The target is the iron transporter FeoA from Bacillota.

Target sequence: MTLSTLKKGESALILDFKDLSDSFSRRLYDVGISIGSEVTMLNILNFGQLFYISIDDVDFCIRKQDAKRITVEKI

Starting nanobody, numbered sequentially along the chain: QVQLQESGGGLVQAGGSLRLSCAASGNINSNYPRGWYRQAPGKEREFVAGIFGDILMYADSVKGRFTISRDNAKNTVYLQMNSLKPEDTAVYYCAAEHILRDELYWGQGTQVTVSS

Backbone model:
């Protein structure tokens, strides 16, 4: 499944990244996020267009199109 | 209570431009993603554009034609609509949502009509 299908309050492990832009990949690298990181969906906003998430206790907002590029396994 | 006030709607010819404004009460601060939505007769309300910090979002149907922006001093969000098409005809609503709390506020809507 992708991160874009994770529901509010659910947690998942990051398995893979698909077709990430260089800028988005750099953001993930800069905060130490990698395959095996745990993500939690904190809130879903703007009719599903904006996601507020926590990865290893770091909070992020990401767009739906970027969340679709992240493969996860629900836990 | 929290209030959102849209302005700038009207009648315009195809290919024309309009700028919508959405002023918010002071209780809506930087922790509230802001967005524009629209609803044509007989259709469901759909997302148009959103802004949160430096994150900008656009529906595919408006990319390259519409620009969302924000004036923090006025607590106002704008939607610049260029190259308007008859398909853009709808009531346009602004909204504000708290990033975490279950708070969602809507404006009253402003009509945009694009004639051929």
């Amino acid at each position: 499944m992708t991160l874009s299908t994770l529901k509010k309050g659910e947690s998942a492990l990051i398995l893979d990244f698909k077709d990430l832009s260089d800028s988005f990949s750099r953001r993930l690298y800069d905060v130490g996020i990698s395959i095996g990181s745990e993500v939690t969906m904190l809130n879903i906003l703007n009719f599903g267009q904006l996601f507020y998430i926590s990865i290893d206790d770091v909070d992020f907002c990401i767009r739906k199109q970027d969340a679709k590029r992240i493969t996860v396994e629900k836990i | 209570q929290v209030q959102l006030q849209e302005s700038g709607g009207g009648l315009v010819q195809a290919g024309g431009s309009l700028r919508l404004s959405c002023a918010a009460s002071g209780n809506i601060n930087s922790n509230y993603p802001r967005g524009w939505y629209r609803q044509a007769p007989g259709k469901e309300r759909e997302f148009v554009a959103g802004i949160f910090g430096d994150i900008l979002m656009y529906a595919d149907s408006v990319k390259g034609r519409f620009t969302i922006s924000r004036d923090n001093a006025k607590n106002t969000v704008y939607l610049q609509m260029n190259s308007l098409k008859p398909e853009d005809t709808a009531v346009y609503y602004c909204a504000a949502e708290h990033i975490l709390r279950d708070e969602l506020y809507w404006g009253q809507g402003t009509q945009v009509t694009v004639s051929s």

All structures and binding outcomes described here come from computation, not from measurement.

## Trial 1: P33V

Binder Pro33, in CDR1, rests against target Leu50. Replacing it with valine is predicted to impair binding.

Val33 keeps that contact and also reaches target Leu45 and Asn46. Binder Tyr37 trades its packing against Asn46 for a hydrogen bond, and binder Ile99 leaves target Cys61. These shifts may outweigh the added contacts, though the cause is unclear. The starting design remains the parent sequence.

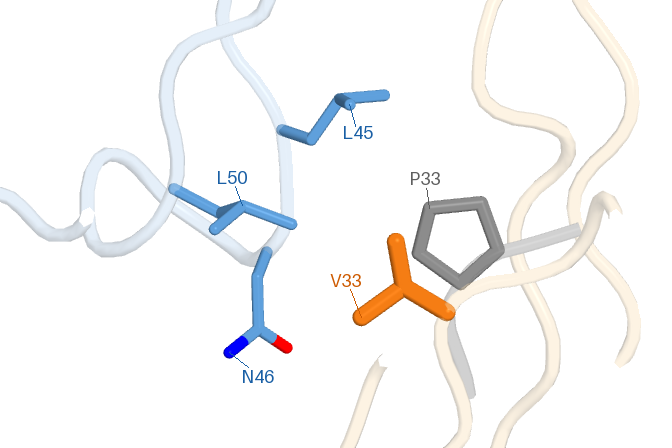
P33V with target Leu45, Asn46 and Leu50, showing the old side chain in gray, the new one in orange and target residues in blue. Each close-up shows one of several predicted models, with close polar atoms joined by dashes; the text follows the consensus of the predictions, so the two can differ.

## Trial 2: R34Y

Binder Arg34, also in CDR1, only grazes target Asn46. Tyrosine here is predicted to improve binding.

Tyr34 forms a backbone hydrogen bond with Asn46. Since that bond does not use the side chain, the aromatic ring may act indirectly by settling the local backbone. R34Y enters the parent sequence.

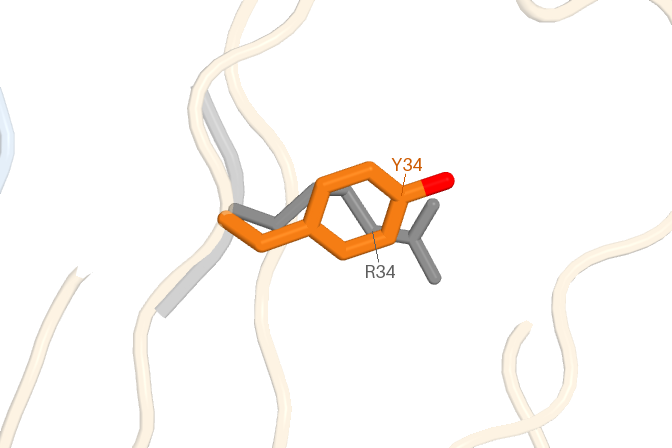
R34Y, with no target residue near enough to be drawn.

## Trial 3: G50Q

Binder Gly50, in CDR2, makes marginal contact with target Asn46. Glutamine in its place is predicted to impair binding severely.

The complex can no longer be modelled with confidence. Glycine has no side chain, and glutamine probably crowds the space that this leaves for the target. Gly50 stays.

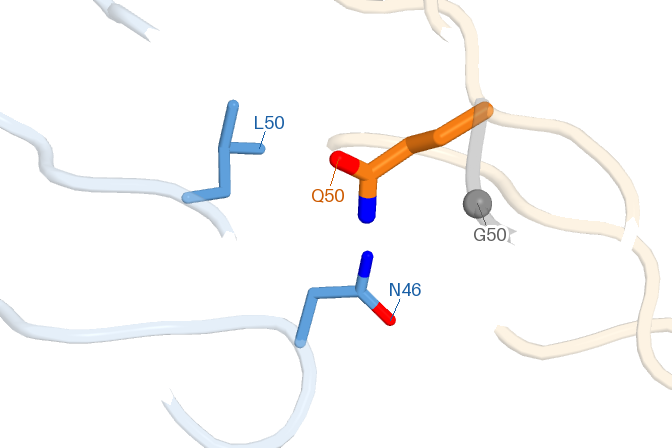
G50Q with target Asn46 and Leu50.

## Trial 4: G50S

The same binder glycine, at the edge of target Asn46, now becomes serine. This substitution is also predicted to impair binding greatly.

Again no reliable arrangement emerges. With both a small and a long side chain disfavored, the position likely has no spare room or depends on backbone angles that suit glycine. The parent sequence is unchanged.

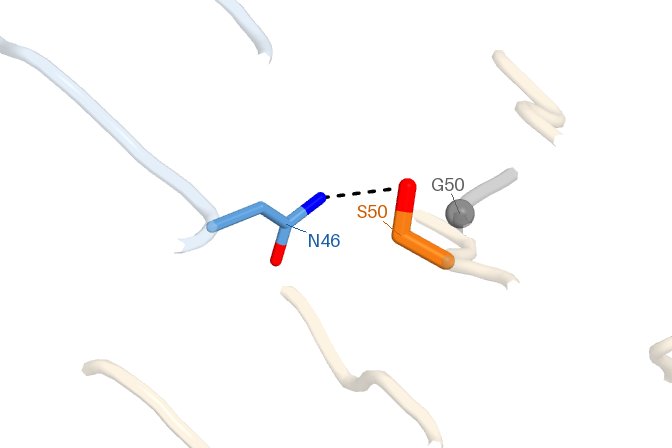
G50S with target Asn46.

## Trial 5: M57V

Binder Met57, in CDR2, lies against target Gln49, Leu50 and Arg63. Shortening it to valine leaves predicted binding about the same.

Of those partners, Val57 retains only Arg63. Binder Phe52 and Ile55 lose target Leu50, and the bond from binder Tyr34 disappears. Meanwhile, binder Tyr37 hydrogen-bonds to target Asn46 and binder Leu100 reaches target Leu42. Gains and losses may cancel, and the substitution is not kept.

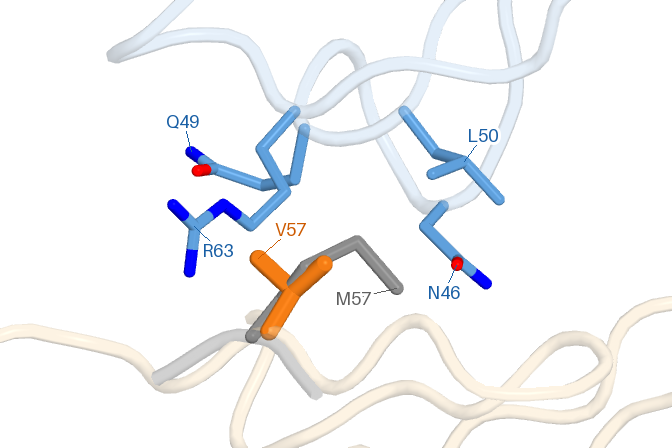
M57V with target Asn46, Gln49, Leu50 and Arg63.

## Trial 6: F52L

The ring of binder Phe52, in CDR2, covers target Leu50 and Cys61. With leucine instead, the change is predicted to impair binding.

Leu52 touches the same residues, while binder Pro33 gains target Leu45 and binder Leu100 gains target Leu42. The contacts alone do not explain the decline. A broad, flat ring may fill this nonpolar patch better than a smaller branched side chain. Phe52 is retained.

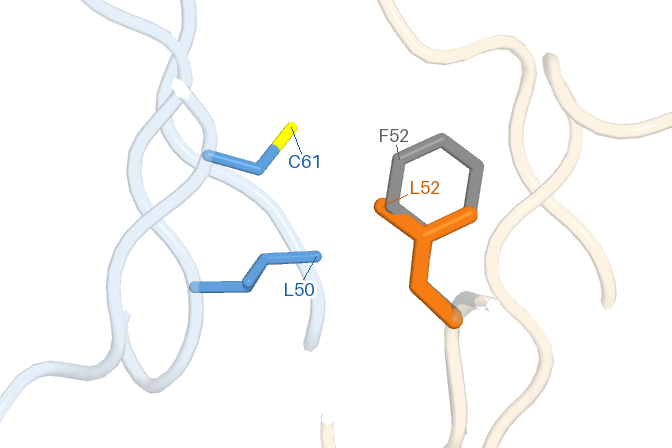
F52L with target Leu50 and Cys61.

## Trial 7: G35P

Binder Gly35, in CDR1, brushes target Asn46. Proline here is predicted to impair binding sharply.

No dependable model of the complex results. Proline adds bulk, restricts the backbone and removes its amide hydrogen, any of which could disturb the surface beside Asn46. The parent sequence keeps Gly35.

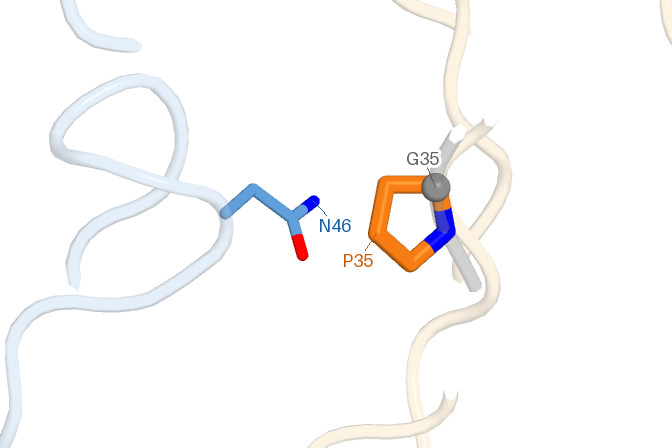
G35P with target Asn46.

## Trial 8: E97H

Binder Glu97, in CDR3, contacts target Leu45 and hydrogen-bonds to the backbone of target Asn46. A change to histidine is predicted to impair binding.

His97 preserves the Leu45 contact but loses the hydrogen bond. Binder Leu100 gains a backbone hydrogen bond with target Asn43, which apparently does not compensate. Glutamate's flexible carboxylate is probably better placed to accept a bond from the target backbone, and it stays.

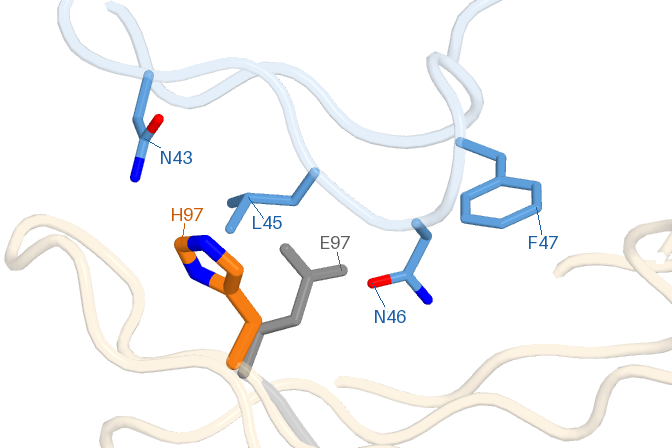
E97H with target Asn43, Leu45, Asn46 and Phe47.

## Trial 9: L104S

Binder Leu104, in CDR3, has no persistent contact with the target. Substituting serine is predicted to improve binding.

Ser104 makes no lasting contact either, but binder Tyr37 gains a hydrogen bond to target Asn46. That bond also appears in trials 1 and 5 without a net benefit, so it is an incomplete explanation. The smaller, polar residue may let CDR3 settle differently. L104S joins R34Y in the parent sequence.

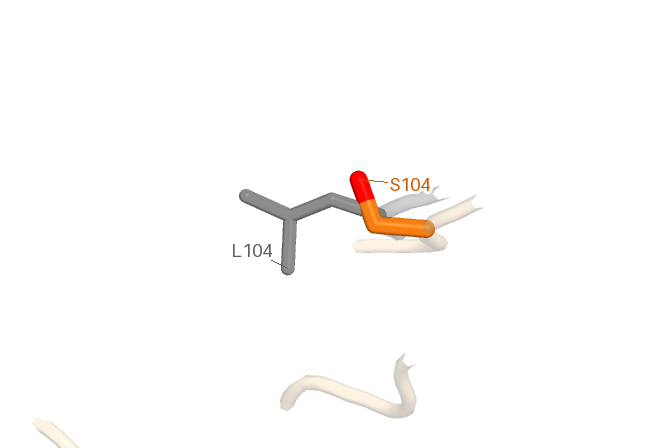
L104S, with no target residue within drawing range.

## Trial 10: P33V

Valine again replaces binder Pro33, which touches target Leu50, this time with Tyr34 and Ser104 present. Predicted binding is essentially unchanged.

Val33 contacts both target Leu45 and Leu50, but binder Tyr34 loses its bond to target Asn46 and binder Ile55 leaves Leu50. The contrast with trial 1 suggests that valine's effect depends on the surrounding sequence. It is not carried forward from this trial.

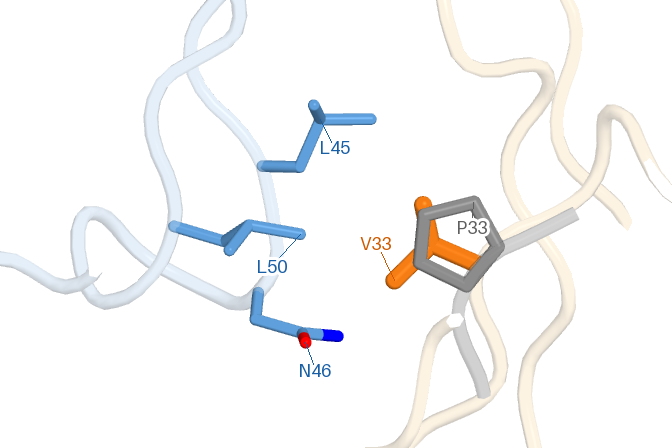
P33V with target Leu45, Asn46 and Leu50.

## Trial 11: M57V

Binder Met57, still against target Gln49, Leu50 and Arg63, becomes valine in the current parent sequence. The substitution is predicted neither to improve nor to impair binding appreciably.

Val57 again holds only Arg63. The bond from binder Tyr34 and the contact between binder Ile55 and target Leu50 are lost, while binder Ile99 gains target Leu45. Methionine's long reach seems dispensable, but with no gain, Met57 remains.

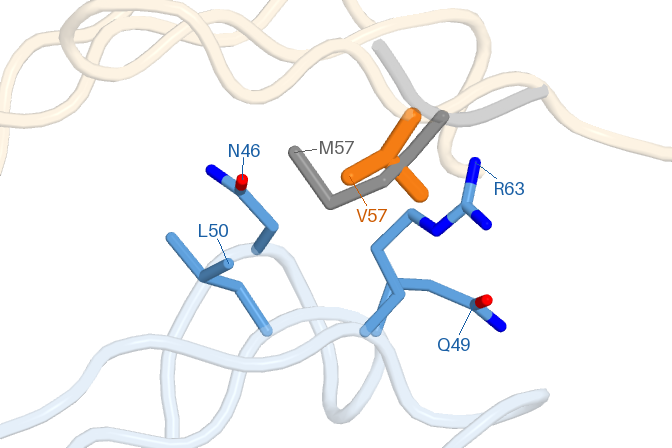
M57V with target Asn46, Gln49, Leu50 and Arg63.

## Trial 12: L100N

Binder Leu100, in CDR3, sits against target Leu42 and Tyr52. Asparagine makes little difference to predicted binding.

Asn100 keeps Tyr52 and gives up Leu42. A polar residue is tolerated, which suggests that the nonpolar contact with Leu42 contributes little. The parent sequence keeps leucine.

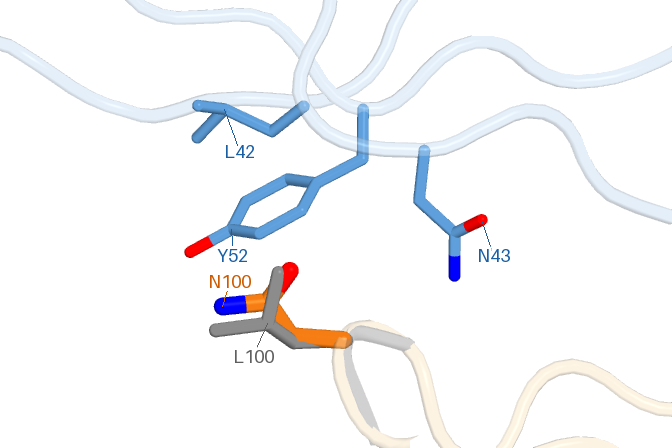
L100N with target Leu42, Asn43 and Tyr52.

## Trial 13: L100R

Arginine next replaces binder Leu100, the neighbor of target Leu42 and Tyr52. Binding is predicted to stay much as it is.

Arg100 retains Tyr52, loses Leu42 and forms a salt bridge with target Asp59. Such a charge pair may yield little because both partners must give up favorable interactions with water. The substitution is set aside.

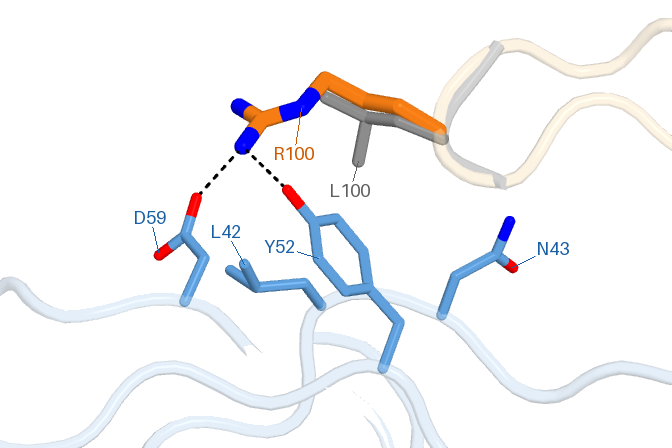
L100R with target Leu42, Asn43, Tyr52 and Asp59.

## Trial 14: P33E and I55V

Binder Pro33 touches target Leu50, while binder Ile55, in CDR2, spans target Leu50, Cys61 and Arg63. Changing them to glutamate and valine, respectively, is predicted to impair binding heavily.

The binder has no trustworthy placement on the target. Glutamate may bury a charge beside leucine, and the shorter valine may leave a gap. Their effects cannot be separated, and neither is kept.

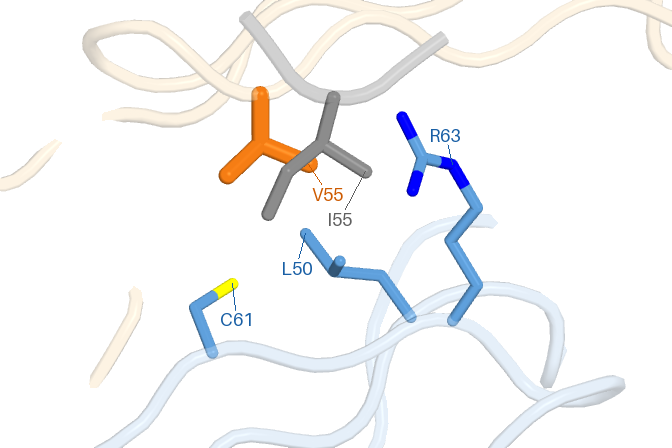
I55V with target Leu50, Cys61 and Arg63.

## Trial 15: P33V and M57V

Valines replace both binder Pro33, which contacts target Leu50, and binder Met57, which contacts target Gln49, Leu50 and Arg63. Together they are predicted to improve binding.

Val33 now rests on target Leu45 and Val57 on Leu50. Binder Glu97 adds a hydrogen bond to target Asn46, and binder His98 gains a backbone hydrogen bond with target Asn43. Binder Tyr34 loses its bond, and binder Phe52 and Ile55 leave Leu50.

Each substitution alone is neutral in this same parent sequence, so the benefit belongs to the pair. They may jointly allow a shift that seats CDR3 better. Both are carried forward.

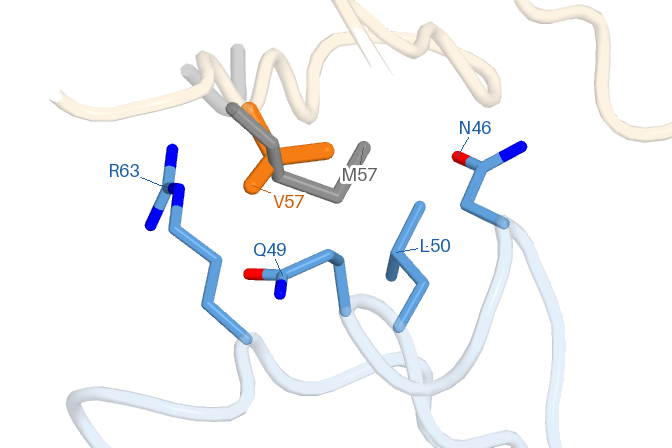
M57V with target Asn46, Gln49, Leu50 and Arg63.

## Trial 16: G35N and E97W

Asparagine replaces binder Gly35, which skims target Asn46. Tryptophan replaces binder Glu97, which contacts target Leu45 and hydrogen-bonds with Asn46. The combination is predicted to impair binding drastically.

The modelled complex is too uncertain for contacts to be read. Both substitutions add bulk near Asn46, and tryptophan cannot accept hydrogen bonds as glutamate does. Either or both could be responsible, and neither is kept.

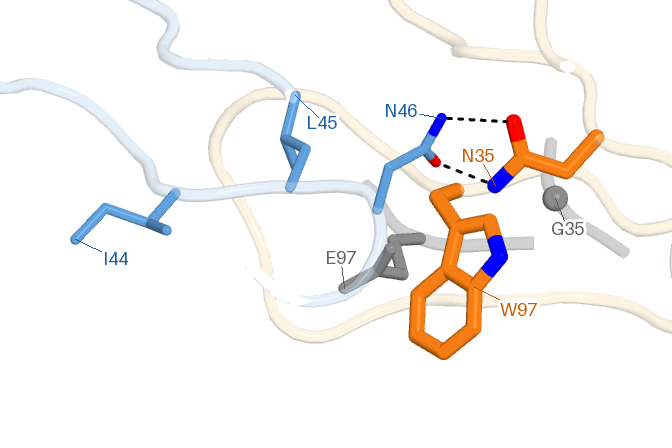
E97W and G35N with target Ile44, Leu45 and Asn46.

## The final design

The best design is that of trial 15, carrying P33V, R34Y, M57V and L104S. It is predicted to bind far better than the starting nanobody, with moderate confidence in the modelled interface.

Final sequence: QVQLQESGGGLVQAGGSLRLSCAASGNINSNYVYGWYRQAPGKEREFVAGIFGDILVYADSVKGRFTISRDNAKNTVYLQMNSLKPEDTAVYYCAAEHILRDESYWGQGTQVTVSS

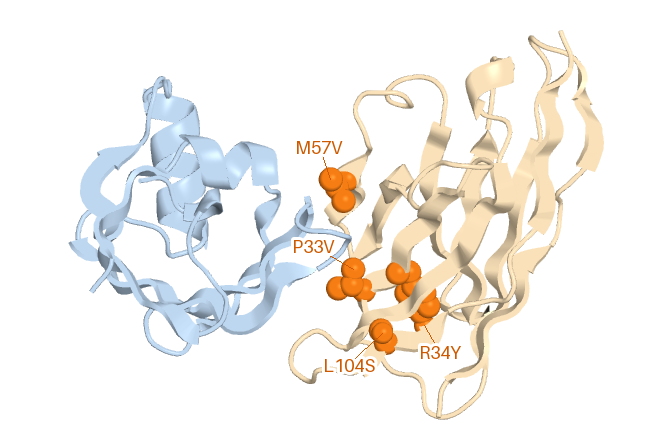
The whole final complex, with the target in pale blue, the binder in pale orange and side chains that differ from the start as orange spheres.

## What the predictions favor

Around the target loop bearing Asn46 and Phe47, the predictions favor precise hydrogen bonds and aromatic packing. Binder Glu97 and Tyr37 bond to Asn46, while the binder's framework residues Tyr37, Phe47 and Trp106, all left unvaried, surround target Phe47.

On the target's strands, they favor nonpolar side chains. Binder Val33 and Val57, helpful as a pair, meet Leu45 and Leu50, and binder Phe52 covers Cys61. Binder Ile55 lies against Arg63, and binder Ile99 and Leu100 against Tyr52, although position 100 also tolerates polar or positive residues. Backbone hydrogen bonds link binder His98 and Ile99 to target Asn43, and binder Leu56 to target Arg63. Binder Tyr34 and Ser104 appear to help indirectly.

The predictions argue against replacing binder Gly35 or Gly50, giving up the carboxylate of Glu97, or trading the ring of Phe52 for leucine. A charge at binder position 33 is also suspect, though it is never tested alone.